# Fitting a nanobody to a Ruminococcus gnavus peptidase C39 protein

The surface covered by the binder lay where the N-terminal loop of the target, a peptidase C39 domain-containing protein from Ruminococcus gnavus, ran beside a patch of strands and a short loop.

Target sequence: MFQKKVHYVSQLGSMDCGIACLTMILNYYGCKSDIVDIGAEIQIGRDGMTLAQMKKIAEKHGFKFAAYQYNHEEKNLIEYLPAILCNDSHYVVVDKTKKKGKYILFDPANGRRVVDFLELRNGYKDISCVRYSK

Starting nanobody: QVQLQESGGGSVQAGGSLKLSCAASGRTISEYDIGWFRQAPGQDREFVATISYEGITNYADSVKGRFTISRDNAKNTGYLQMNSLKPEDTAVYYCAAKYYDFETDKPDPTYWGQGTQVTVSS

Predicted complex (target, then binder):
């Protein structure tokens, strides 16, 4: 079959970035759910969605989901795109572009933009959250 | 936009081989994924093989080990080598190309050739 593409999902409120990112990834793998559907599956606290909650929802939809430490090595990140990255307060989705060293960042709060790896390394932790497919 | 023209179809005995070509014009296909699909009379069009712009291949189970998809970006052409042909491979074979614009959410259209007939006699 032809390749798939991540489709942007905007967050609905200030604490919904994790739900939006998970929705983007689940839809990439064929779940055909929207952010309201995914959000209804869980109650999130004032600090937003946890990685454990992401994993639980992904597994409910039949996907293995894991966080991998890529140690800020570009080659290790590329292997598992599209992926969810995070910092202390926010989640984003990253996928490849056709240009080596350039990535598209899907920020539920701020839209889509092209970034280089240095921006990903500086802005987000060395952990990527990916669907584990077997 | 990109225009695709298939060639290399024809009639062959079971066990024989054919090589299909998909010549592209209008745009270079180096950044396109290329696919082959087929349609037998009275059936839906079915997937045969794809090759990504990066060179990653995928095959339908019914053709694995017998068919090989390839591309030559310098010639702006995709290929399907078909070996060990069976009567059930008889169909019109269509070339397809798809460009993925990862920087936009707009739908990515699929461009189709006109098709080339492959007939495999017992």

The site comprised target loop residues Met1 to Tyr8, Thr97 and Lys98, and strand residues Asp95, Lys96, Ile104, Phe106, Arg112 and Val114. Numbering is sequential along each chain and follows no antibody scheme. All complexes were modeled, and all outcomes were predicted from them rather than measured. Each trial altered the baseline, the best design up to that point.

## 1. A96L

Ala96 in the binder's CDR3 became leucine. Its contacts were unknown, since the starting design could not be placed reliably on the target. The variant ranked worse, and its equally uncertain placement offered no explanation.

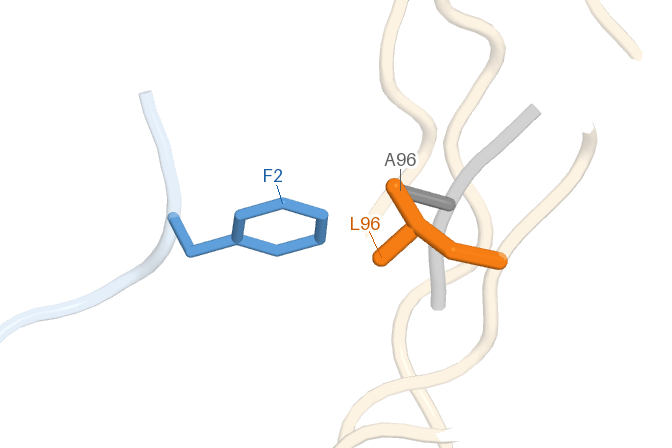
A96L near target Phe2, with the old side chain in gray, the new one in orange and the target in blue. The close-ups each come from a single predicted structure, whose polar contacts are dashed; the discussion ignores those that don't recur across predictions.

## 2. D105L

Leucine replaced CDR3 Asp105, removing a charge with no established partner. The change was predicted to be harmful. No dependable complex emerged to show why.

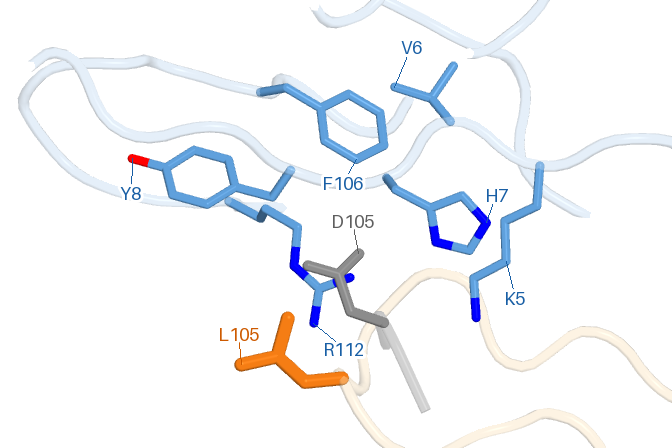
D105L with target Lys5, His7, Tyr8 and Arg112.

## 3. S52F

Ser52 in CDR2, also without assignable contacts, was enlarged to phenylalanine. This design scored below the baseline, and its binding mode remained unresolved.

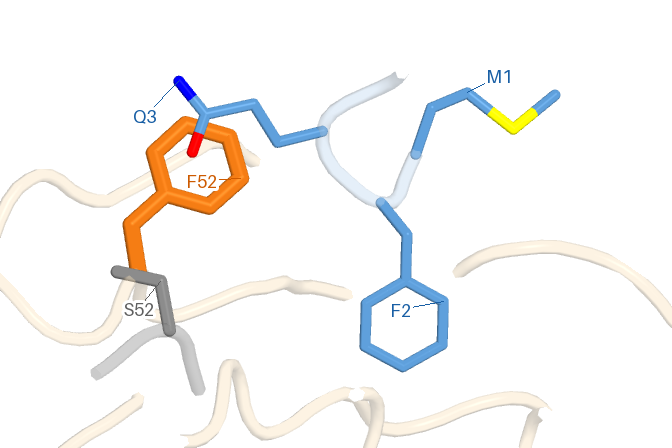
S52F beside target Met1, Phe2 and Gln3.

## 4. A96Y

Binder Ala96, its surroundings still undefined, was changed to tyrosine. The calculation disfavored the variant and gave no trustworthy position for the ring.

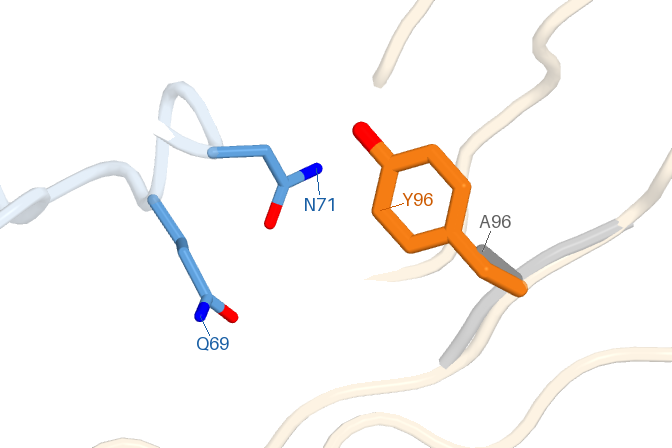
A96Y with target Gln69 and Asn71, the old binder superimposed on the new pose.

## 5. D105H

Histidine took the place of binder Asp105, whose partners remained unknown. Predicted affinity decreased, again without an interpretable interface. The starting design was still the baseline.

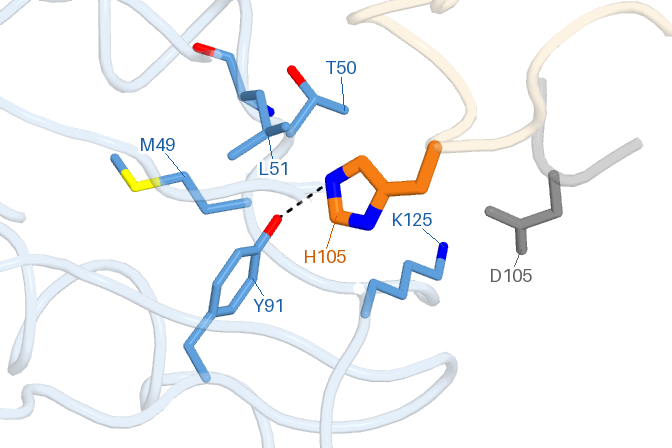
D105H with target Met49, Leu51 and Tyr91, the old binder overlaid on the new pose.

## 6. Y53W

Tyr53 in CDR2, which had no reliable contacts, became tryptophan. The variant ranked better and became the baseline. The complex could now be modeled with confidence, with Trp53 resting against target Lys98. The broader ring probably gave the lysine's hydrocarbon stem more surface to lie on.

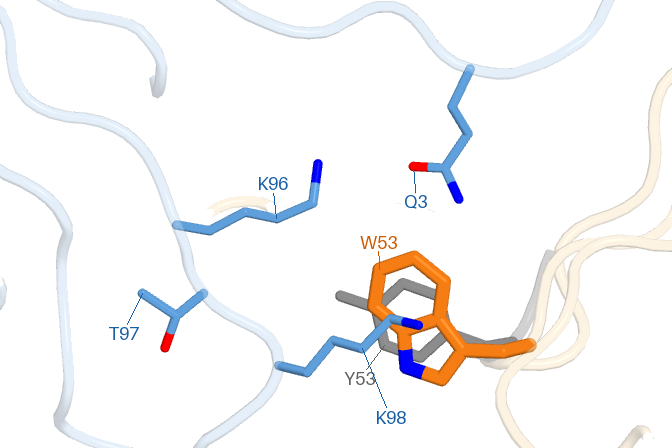
Y53W among target Gln3, Lys96, Thr97 and Lys98.

## 7. Y100I

Isoleucine replaced CDR3 Tyr100, which had lain against target Gln3 and hydrogen-bonded to its backbone. Predicted affinity increased greatly, and the change was kept.

Ile100 touched target Gln3 and Lys5 and retained a backbone hydrogen bond to target Lys98. Binder Thr50, Ser52 and Tyr99 gained contact with target Met1, Gln3 and Lys98, respectively. The smaller side chain seemingly let neighboring residues settle closer, outweighing the lost hydrogen bond.

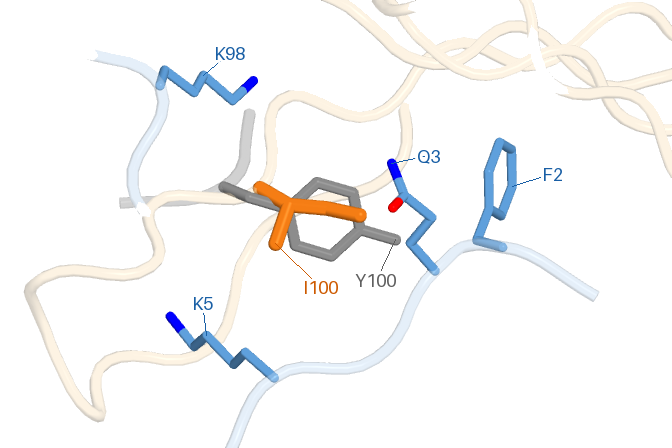
Y100I with target Phe2, Gln3, Lys5 and Lys98.

## 8. W53D

Binder Trp53, packed against target Lys98, was exchanged for aspartate. The calculation favored this design, making it the baseline.

Asp53 formed a salt bridge with that lysine and a hydrogen bond to target Gln3. Binder Asp33 gained a hydrogen bond to the Gln3 backbone, and binder Glu103 reached target Thr97. Complementing the lysine's charge apparently served better than covering it with either aromatic ring.

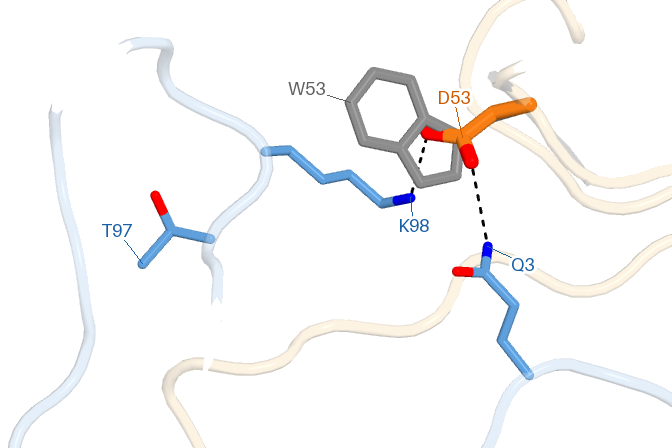
W53D beside target Gln3, Thr97 and Lys98.

## 9. K106E

CDR3 Lys106, which made a backbone hydrogen bond to target Lys5, became glutamate. The charge reversal was predicted to be harmless, ranking about level with the baseline, and was not adopted. The bond persisted, suggesting that this position worked mainly through its backbone.

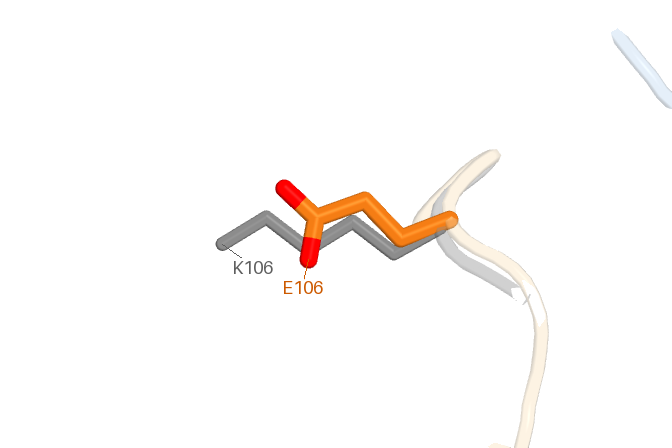
K106E, with no target residue near enough to be drawn.

## 10. A96Y+K98W

Binder Ala96 and Lys98, both touching target Phe2, became tyrosine and tryptophan. The pair scored far below the baseline, and the binder could no longer be placed with confidence. Two large rings may have filled the space Phe2 needed, although their effects could not be separated.

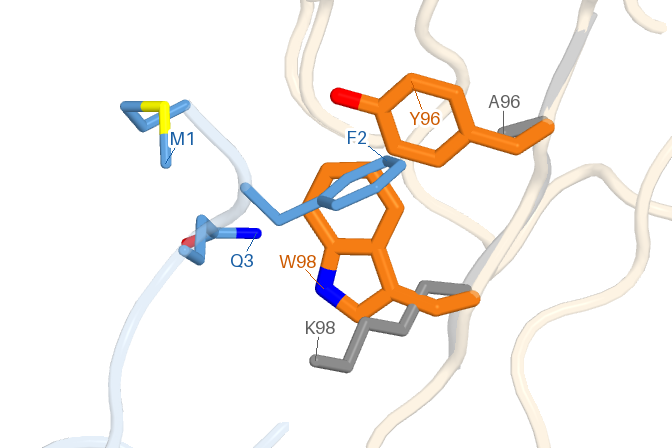
A96Y+K98W laid onto the earlier pose, with target Met1, Phe2 and Gln3.

## 11. D33N

Asparagine replaced CDR1 Asp33, which had contacted target Phe2 and hydrogen-bonded to both the backbone and side chain of target Gln3. Predicted affinity decreased sharply, and the binding mode became uncertain. Asparagine preserves size but removes the charge and turns one hydrogen-bond acceptor into a donor, so the bonds to Gln3 probably depended on a carboxylate.

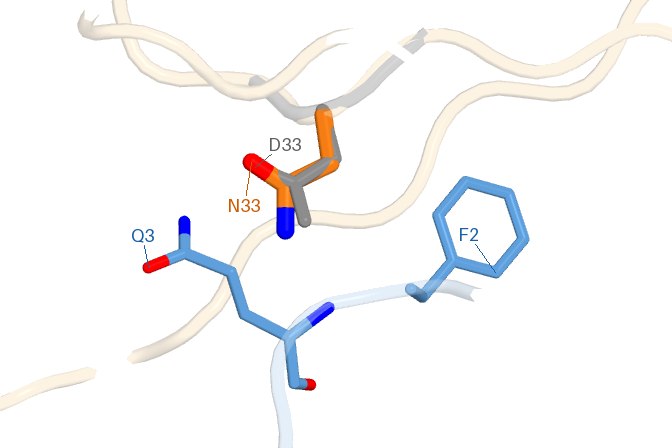
D33N superimposed on the earlier pose, beside target Phe2 and Gln3.

## 12. E103T+T104S

In CDR3, Glu103 became threonine and Thr104 became serine. The glutamate had touched target Thr97 and Val114 and formed a salt bridge with target Lys99, while Thr104 had made a backbone hydrogen bond to target Lys5. Together the changes were predicted to be helpful, and both were carried forward.

Thr103 lay against target Thr97 and Ile104, and Ser104 preserved the backbone bond. The salt bridge disappeared, as did packing between binder Asp105 and target His7. A more compact fit may have compensated, but neither change could be credited alone.

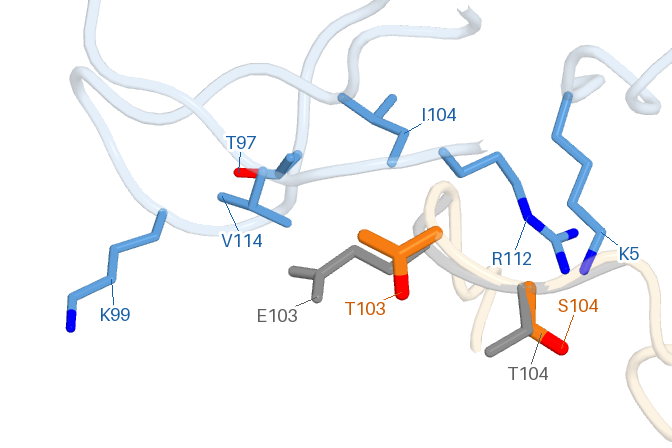
E103T+T104S with target Lys5, Thr97, Lys99, Ile104 and Val114.

## 13. T103L

Binder Thr103, in contact with target Thr97 and Ile104, was changed to leucine. The variant ranked worse and was dropped. Leu103 kept the Thr97 contact and added a backbone hydrogen bond to target Arg112, but left Ile104, while binder Phe102 parted from target Gln3. Like glutamate, leucine may have been too long to sit well here.

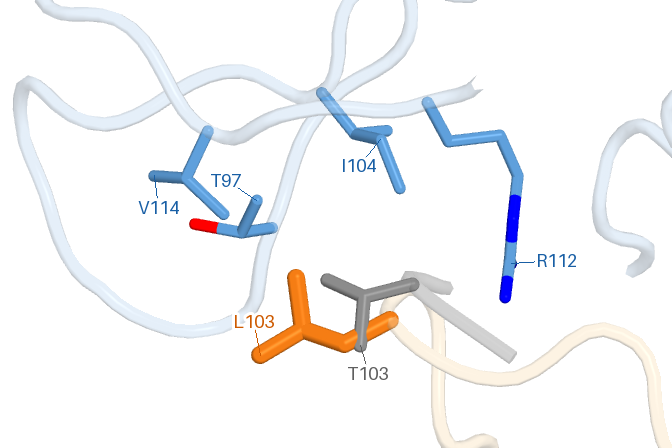
T103L among target Thr97, Ile104, Arg112 and Val114.

## 14. D33Y+A96L

Binder Asp33 became tyrosine and Ala96 became leucine. Both had touched target Phe2, and the aspartate had also hydrogen-bonded to target Gln3. The calculation strongly disfavored the combination.

Both new residues still met Phe2, and Tyr33 bonded to the Gln3 backbone, though not its side chain. Binder Phe37, Thr50 and Ser52 lost their respective packing against target Phe2, Met1 and Gln3. Added bulk, from either change or both, plausibly displaced the target's N-terminus.

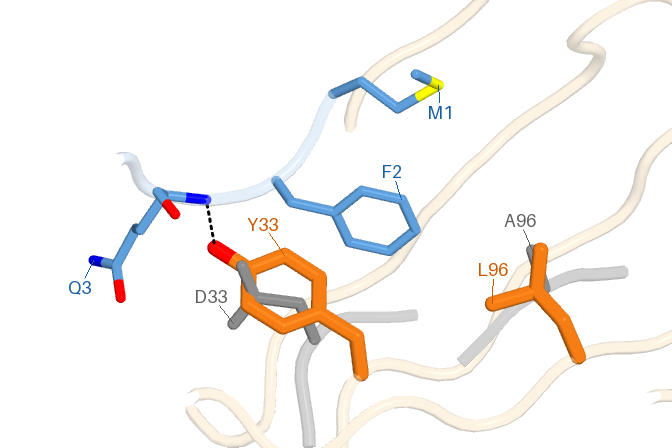
D33Y+A96L around target Met1, Phe2 and Gln3.

## 15. I100F

Phenylalanine replaced binder Ile100, which had rested on target Gln3 and Lys5. This design ranked far worse. The ring kept those contacts and reached target Phe2, and binder Thr103 gained a backbone hydrogen bond to target Arg112. However, Gln3 lost its contact with binder Ser52, its hydrogen bond to Asp53 and its backbone's bond to Asp33. As with the original tyrosine, an aromatic ring seemed to hinder its neighbors.

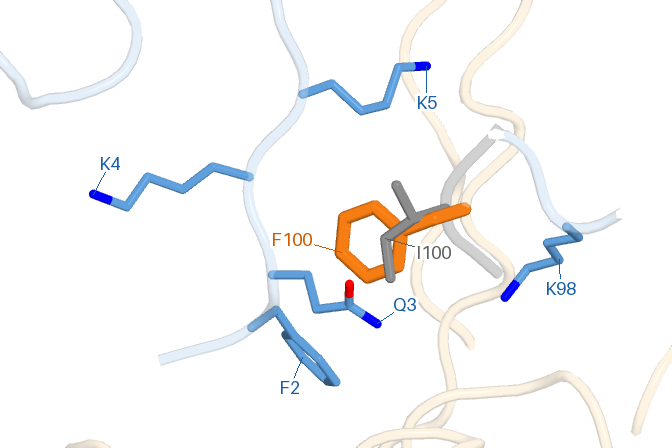
I100F with target Phe2, Gln3, Lys5 and Lys98.

## 16. F102L

CDR3 Phe102, which spanned target Gln3, Lys5, Lys96, Thr97 and Lys98, became leucine. The change was predicted to be very harmful. Leu102 no longer reached Gln3 or Lys98, although binder Asp105 regained packing against target His7. The broad ring was probably needed to bridge the two target segments fully.

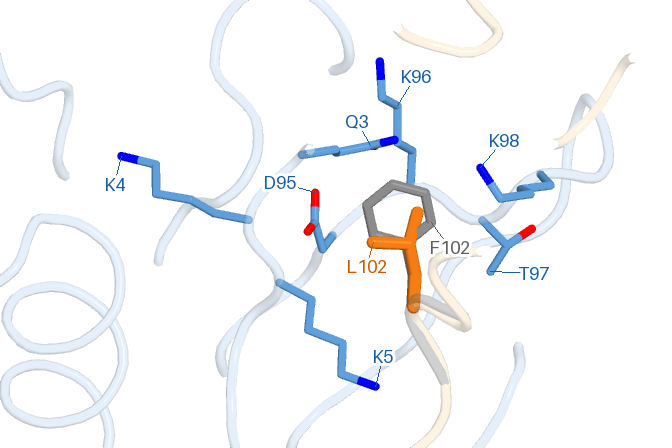
F102L among target Gln3, Lys5, Lys96, Thr97 and Lys98.

## The resulting design

The best design overall came from trial 12. It carried Y53D+Y100I+E103T+T104S, had a confidently modeled interface and ranked far better than the start.

Final sequence: QVQLQESGGGSVQAGGSLKLSCAASGRTISEYDIGWFRQAPGQDREFVATISDEGITNYADSVKGRFTISRDNAKNTGYLQMNSLKPEDTAVYYCAAKYIDFTSDKPDPTYWGQGTQVTVSS

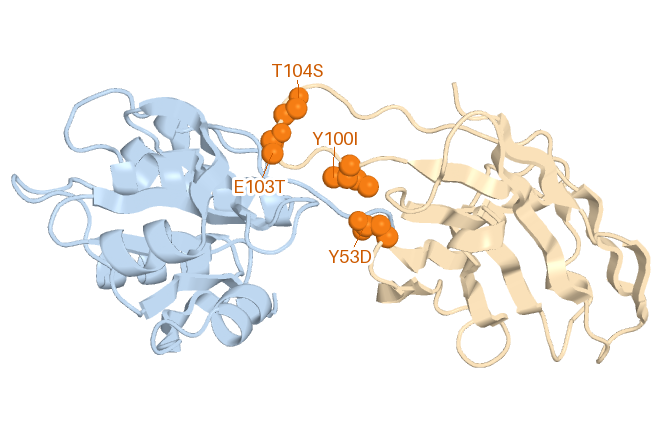
The whole final complex, with the target in pale blue, the binder in pale orange and the side chains that differ from the start as orange spheres.

## What this target wants from a binder

The predictions favored a binder that cradled the target's N-terminus. Target Met1 lay against binder Phe47 and Thr50, and target Phe2 sat in a pocket that included binder Phe37, Ala96, Lys98 and Thr110. Carboxylates were preferred at binder positions 33 and 53, where both hydrogen-bonded to target Gln3 and the latter paired with target Lys98.

In CDR3, the calculation favored a branched aliphatic residue at 100, an aromatic ring at 102 and, as a pair, short hydroxyl-bearing residues at 103 and 104. Binder residues 101, 104 and 106 made backbone hydrogen bonds to target Lys5, and 106 tolerated either charge. Binder Asp105 and Asp108 formed salt bridges with target Arg112 and Lys5, respectively, although neither was varied once the interface was defined.

The predictions argued against bulk around binder position 96, rings at 100, leucine at 102 or 103, and loss of the carboxylate at 33. On this surface, a new contact generally counted for little if it cost neighboring residues their hold on the target's N-terminus.